Scientist: A tryptophan sits beside a histidine on one helix of our target, the RNA polymerase sigma-70 factor from Sinomicrobium, or possibly one domain of it.

The target sequence is MCKKTDHTGPEDFNLIFNRYWHELYTYAMNIMRDNNAAEDIVQEIFIDLWNRYRTTSITNHKAYLYKAVKYQCAKKLRARRLDKIQLEKAGLALAYSETPEEEKNTHRLLAQVNTVVAEKLPDRCREVFTLSYYNNMSNKEIAHQLNISVSTVENHIHKALQLLRASTTYRLDIILLVLSLLC

The starting minibinder, 94 residues long, is MSDEEAERYLEEAQELVQQLAQLAAQGGPGDLREAMKAMFKFYRITRIAEEFISSSSSSSSSSSFLEMVRRLYARFMRYFQKFMKSSEKKEESE

Predicted starting complex, target first:
Amino acid sequence: MCKKTDHTGPEDFNLIFNRYWHELYTYAMNIMRDNNAAEDIVQEIFIDLWNRYRTTSITNHKAYLYKAVKYQCAKKLRARRLDKIQLEKAGLALAYSETPEEEKNTHRLLAQVNTVVAEKLPDRCREVFTLSYYNNMSNKEIAHQLNISVSTVENHIHKALQLLRASTTYRLDIILLVLSLLC
Amino acid sequence: MSDEEAERYLEEAQELVQQLAQLAAQGGPGDLREAMKAMFKFYRITRIAEEFISSSSSSSSSSSFLEMVRRLYARFMRYFQKFMKSSEKKEESE
């Protein structure tokens, strides 16, 4: 592939913004169910892209941007859950720490999940889980790529989630929230 | 969409062009966030204009609205490029 430039300039930023802003907004809206939050997330992501494009070589802008949206959505939803938990004192609060500990708990949760994925999932199950949660592929896309049925993909994901529940110290509700948003 | 709604969106688009022209002339550390907010709002208006022509009749007023929005967008983007070039110079000097 012949390249004319090695990094994004102002004109390339324009093309990236125009191509992706709406689908990222729609994606954030589906997670947040809040127009203002979705707008804020998309705006912050493109501000960050602008600040980074001069110092970071990004080869897959779509994957980068969707990962950023997932991360920002997860941060905002975690804050909302802590507010709700404070009012009701449900068992979910015991698995979660506050303020600077919130970042440590998210890293610990992700570290446990990554260890289970790397060490405890069967090979095909790990492959399906990675494509689904780390590479943001739909079950139909995974089924097509691996030449298996959508039903088989769903079974592998179910098994992966069962092993994650059994092998981590976090409640399933919190695990599913983090996996759906961060991965 | 009524002619009054279309005029309101055109006024908003003109205000966004003026806002960005001011940011490009002055510059400052916080101006990037304001420029990105303006860009998001402008893209929303362009989408509204495109949806209006695709869902409405083939009246000349809907085509005129989209064409006016497209002309304002071209002006907005010229100022945006000037702003971004000015922002690059300030980052290099820091």

How does it sit on the target?

Colleague: It has no reliable placement. All the structures here are models, and every effect on binding is predicted by scoring them, not measured.

Scientist: Take the binder substitutions M39R, in helix 2, and M84Y, in helix 3.

Colleague: That mutant is expected to be a weaker binder. Neither it nor the start docks convincingly, so contacts can't say why. The start remains the running best.

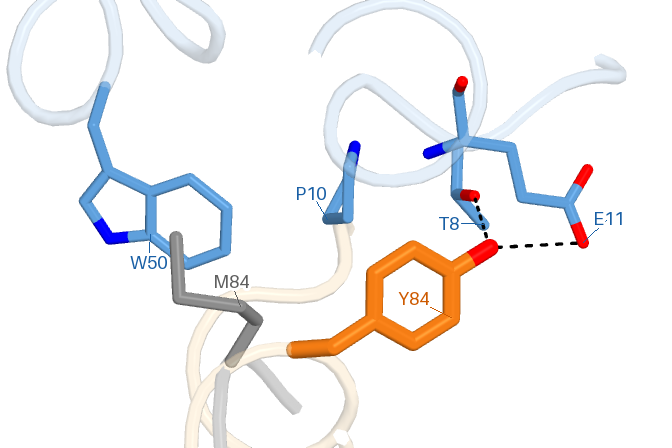
M84Y near target P10 and W50, with the old side chain gray, the new one orange and target residues blue. In every panel, a dashed line is a polar contact in that particular model; some don't hold up in repeat predictions, and the text doesn't count them.

Scientist: What about R47W alone, in helix 2?

Colleague: Predicted affinity is much higher. A well-defined complex appears, with the new tryptophan lying against target W21 and H22 and hydrogen bonding to H22. A broad ring with an NH donor seems to suit that aromatic pair better than a flexible, charged arginine. This becomes the running best.

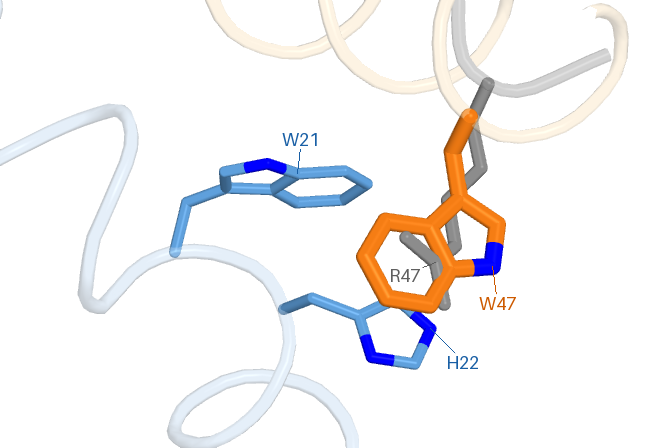
R47W with target W21 and H22.

Scientist: And adding F80Y and E91F, both in helix 3?

Colleague: The mutant is far inferior by the score, and its placement becomes uncertain. In the running best, F80 rests on target F13 and N14, while E91 forms a salt bridge with target R54. Phenylalanine can't keep that charge pairing, but the added hydroxyl at 80 could also be responsible.

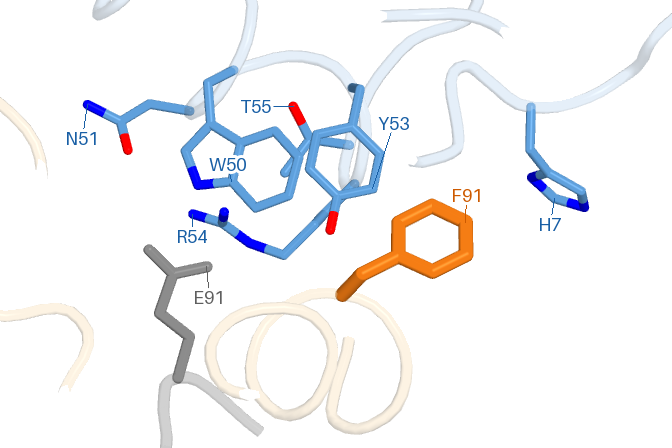
E91F near target Y53 and R54, with the mutant laid onto the earlier pose.

Scientist: How do K37E and Y43R fare in helix 2?

Colleague: Predicted affinity falls sharply. Residue 37 still touches target Q43 despite its reversed charge. The arginine keeps tyrosine's contacts with target F17 and W21, and hydrogen bonds to target N18. Elsewhere, binder M36 reaches target F17, and binder E88 loses a hydrogen bond to target Y53. Charge beside those rings may be costly, though the substitutions aren't separated.

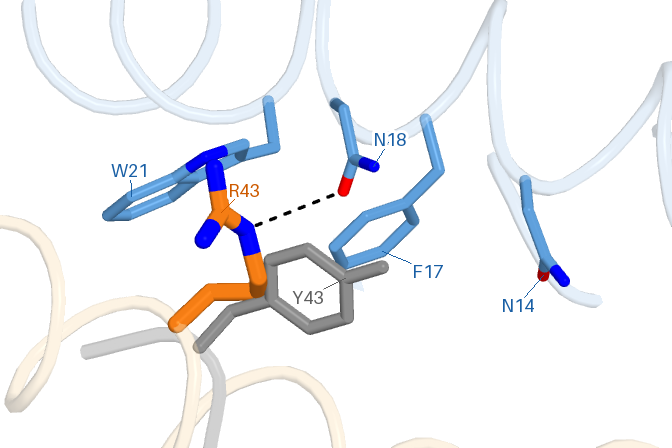
Y43R with target F17, N18 and W21.

Scientist: Suppose the only substitution is E88W, in helix 3.

Colleague: We'd expect a weaker binder. Glutamate touches target P10 and W50 and hydrogen bonds to Y53. Tryptophan spreads across all of them and target R54, but gives up the hydrogen bond. The extra surface apparently doesn't repay replacing the acid.

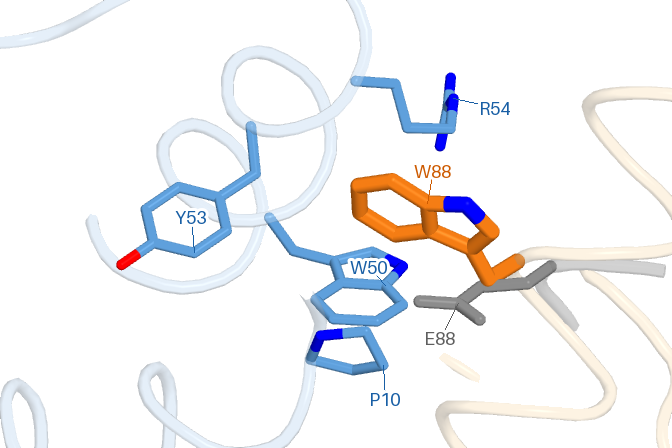
E88W with target P10, W50, Y53 and R54.

Scientist: Back in helix 2, what do M36R and F40M do?

Colleague: They leave predicted affinity much lower, with no dependable docking. M36 normally nestles among target F13, F46 and I47, and F40 covers target W21, Y25, E39 and V42. I suspect arginine's charge is unwelcome in that greasy cluster, although the substitution at 40 may contribute.

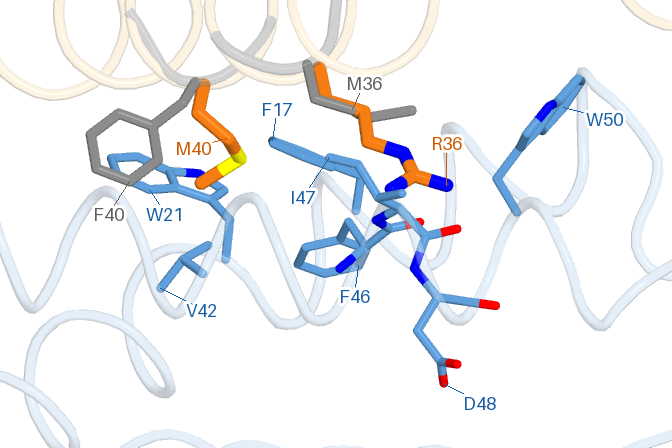
F40M and M36R near target W21, V42, F46 and I47, with the mutant laid onto the earlier pose.

Scientist: What happens with Y43A and W47F, in the same helix?

Colleague: This mutant is inferior by the score. Alanine keeps target W21 but lets go of F17 and N18. Phenylalanine still meets target W21 and H22, but has no NH for the hydrogen bond. Binder Y73 gains a hydrogen bond to target N18, and K85 replaces M84 against target P10. The missing bond at 47 is a plausible cause, though it isn't isolated.

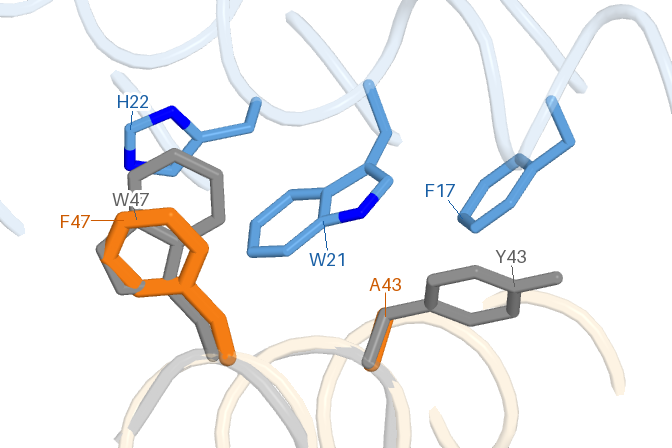
Y43A and W47F with target F17, W21 and H22, with the old binder laid onto the new pose.

Scientist: And F40V with Y43S, also in helix 2?

Colleague: That one is expected to be a stronger binder, and both substitutions are carried forward. Valine leaves target W21 and Y25, keeps E39 and V42, and picks up F17 and Q43. Serine retains only target W21. Binder K41 now forms a salt bridge with target E39, binder R44 hydrogen bonds to target Y25, and binder M36 reaches target Q43, while helix 3 loosens at target N14 and Y53. Perhaps trimming both rings lets helix 2 settle better.

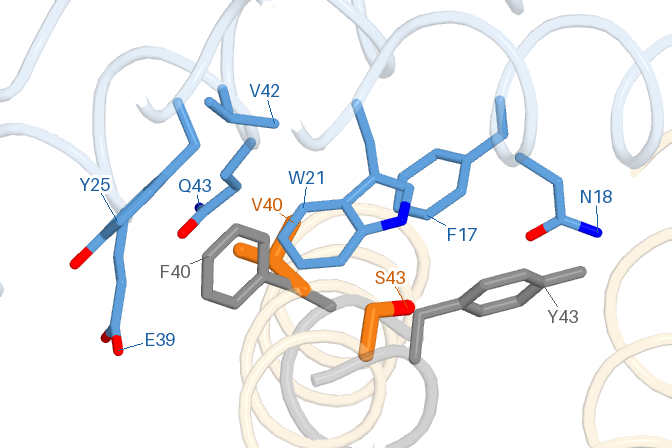
F40V and Y43S with target F17, W21, V42 and Q43.

Scientist: From there, how about M36F in helix 2, with E88L and E91S in helix 3?

Colleague: Predicted affinity is lower. Phenylalanine stays in the hydrophobic cluster, trading target Q43 for W50. Leucine keeps target W50 and adds R54, which serine now hydrogen bonds to. Binder K37 even gains a salt bridge with target D40. These contacts don't explain the decline.

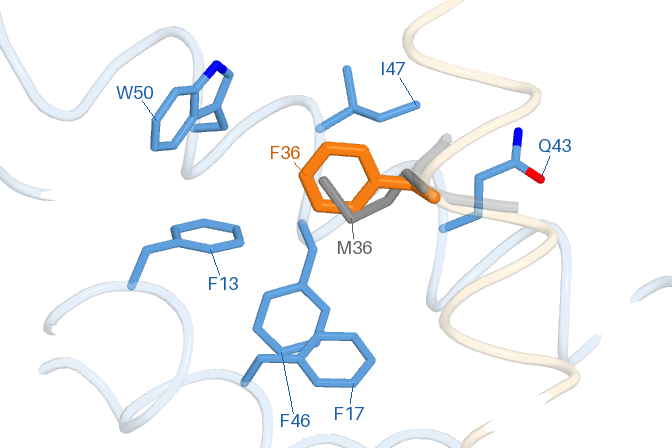
M36F with target F13, F46, I47 and W50.

Scientist: What of E15A in helix 1, S43E in helix 2 and S58D in the loop?

Colleague: By the score it's far inferior, and the model can't place it reliably. Binder E15 and S58 have no lasting target contact in the running best, whereas S43 touches target W21. That makes a charge at 43 the likeliest problem, consistent with the earlier arginine mutant.

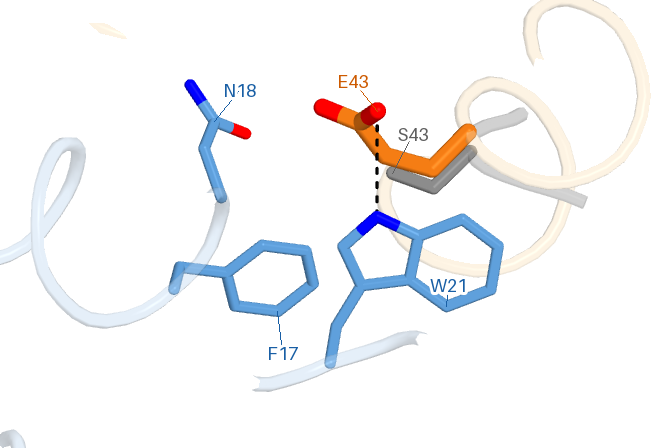
S43E near target F17, N18 and W21.

Scientist: Consider R33M in helix 2, plus E88I and E91Y in helix 3.

Colleague: A much weaker binder is expected, with no settled pose. R33 ordinarily forms a salt bridge with target E44 and leans on target I47, and methionine can't supply the charge. The substitutions at 88 and 91 also alter the residues against target W50 and R54, so the blame can't be assigned.

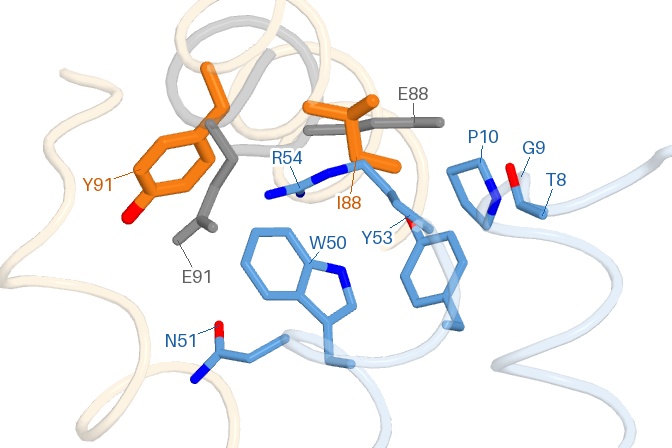
E88I and E91Y near target W50, Y53 and R54.

Scientist: What about R33K and R44P in helix 2, with Q81I in helix 3?

Colleague: Predicted affinity drops steeply, and the docking is again uncertain. Binder R44 lies along target W21, hydrogen bonds to Y25 and pairs with E39. Proline can't reproduce that and tends to break helices, making it my main suspect. Lysine at least preserves the charge at 33, and Q81 only grazes target N14.

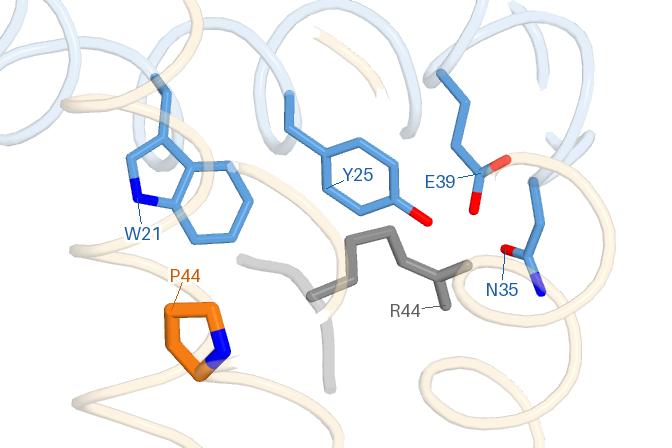
R44P near target W21, Y25 and E39, with the mutant laid onto the earlier pose.

Scientist: How do F80I and K85Y do in helix 3?

Colleague: They are inferior by the score. Residue 80 loses its faint contact with target N14. Tyrosine sits more firmly than lysine on target P10 and hydrogen bonds to target E11, but binder E88 slides from target W50 to P10. Leaving W50 might outweigh the new bond.

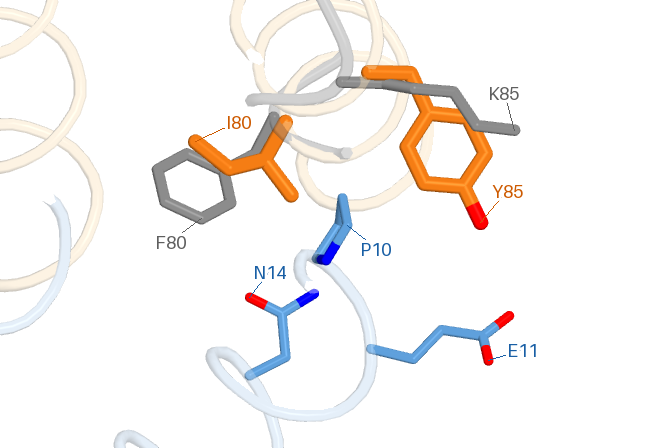
K85Y and F80I with target P10, E11 and N14.

Scientist: And L32V and M36I in helix 2, with E91L in helix 3?

Colleague: Predicted affinity is higher, so all three join the running best. Valine keeps target W50 and releases I47. Isoleucine holds target F13, F46 and I47 and exchanges Q43 for W50, while leucine only brushes target R54. Binder K37 gains a backbone hydrogen bond with target Q43, S43 reaches target F17, and V40 leaves target E39. Compact, branched side chains may fit this cluster better. Reaching W50 can't be the whole story, since phenylalanine at 36 does that too.

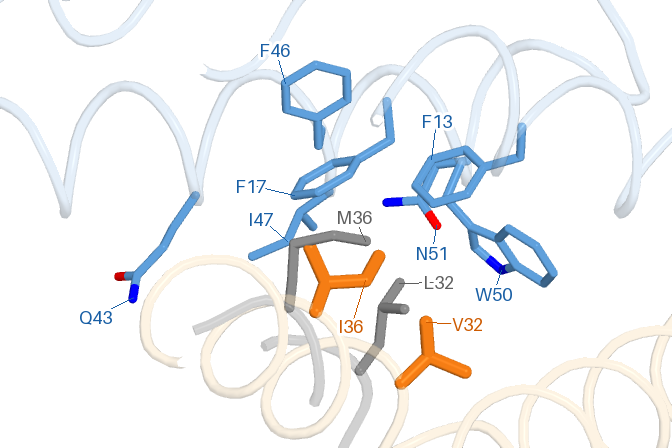
M36I and L32V with target F13, F46, I47 and W50.

Scientist: What follows from K41L in helix 2 and E92Q in helix 3?

Colleague: The mutant is expected to be a far weaker binder, and its pose shifts. Lysine's salt bridge with target E39 gives way to a glancing leucine contact, and residue 92 loses its slight touch on target H7. The lost charge pair seems the likelier cause.

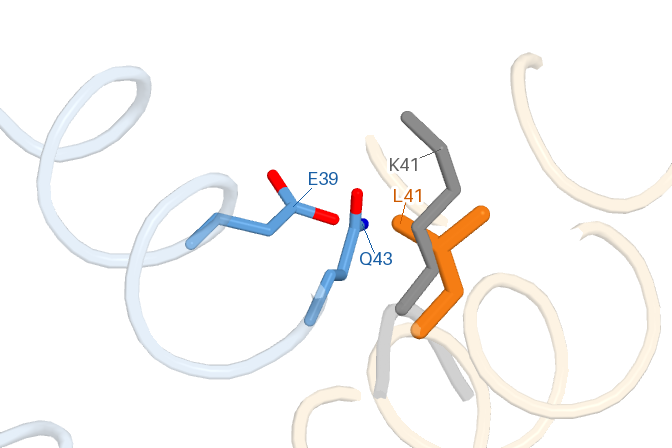
K41L with target E39 and Q43.

Scientist: And S43W and W47Q in helix 2, with E88Y in helix 3?

Colleague: Far inferior by the score, with no trustworthy placement. Tryptophan may crowd target F17 and W21 where serine fits, and glutamine removes the ring against target W21 and H22. Tyrosine also replaces the acid beside target P10 and W50. Any of these could hurt.

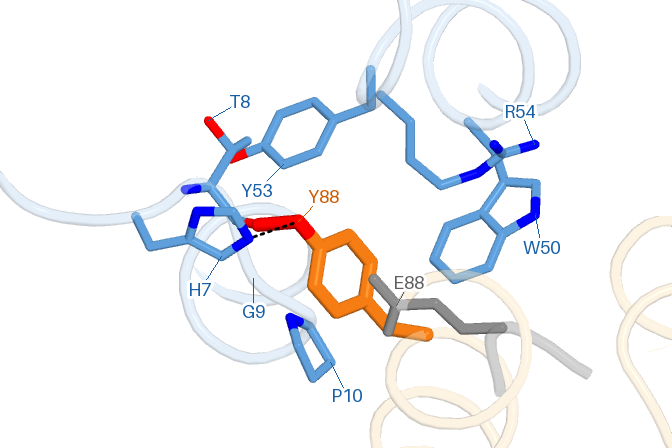
E88Y near target P10, W50 and Y53.

Scientist: Which design comes out best overall?

Colleague: The one carrying L32V, M36I, F40V, Y43S, R47W and E91L. Its interface is modelled with confidence, and its predicted affinity is far higher than the start's.

Its sequence is MSDEEAERYLEEAQELVQQLAQLAAQGGPGDVREAIKAMVKFSRITWIAEEFISSSSSSSSSSSFLEMVRRLYARFMRYFQKFMKSSEKKLESE

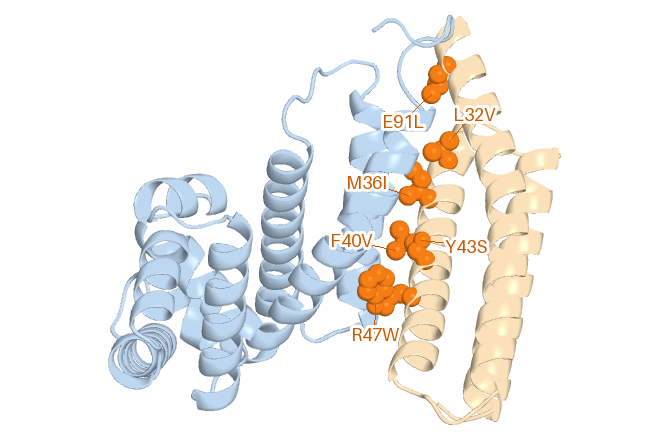
The final complex, with the target pale blue, the binder pale orange and side chains that differ from the start as orange spheres.

Scientist: So what does this target want from a binder?

Colleague: The predictions favor an interface carried by helix 2. The clearest preference is tryptophan at binder position 47, against target W21 and H22. Compact hydrophobic residues suit 32, 36 and 40, facing target F13, F17, V42, F46, I47 and W50, with a small serine at 43 alongside. Positive side chains meet the target's acids: binder R33 pairs with E44, and binder K41 and R44 with E39. From helix 3, M84 and E88 rest on target W50, and every mutant replacing E88 is predicted to be weaker.

The predictions argue against charges at 36 or 43, proline in helix 2, removing those salt bridges, and adding bulk simply to touch more surface. Most substitutions come in groups, so only the preferences at 47 and 88 rest on single changes.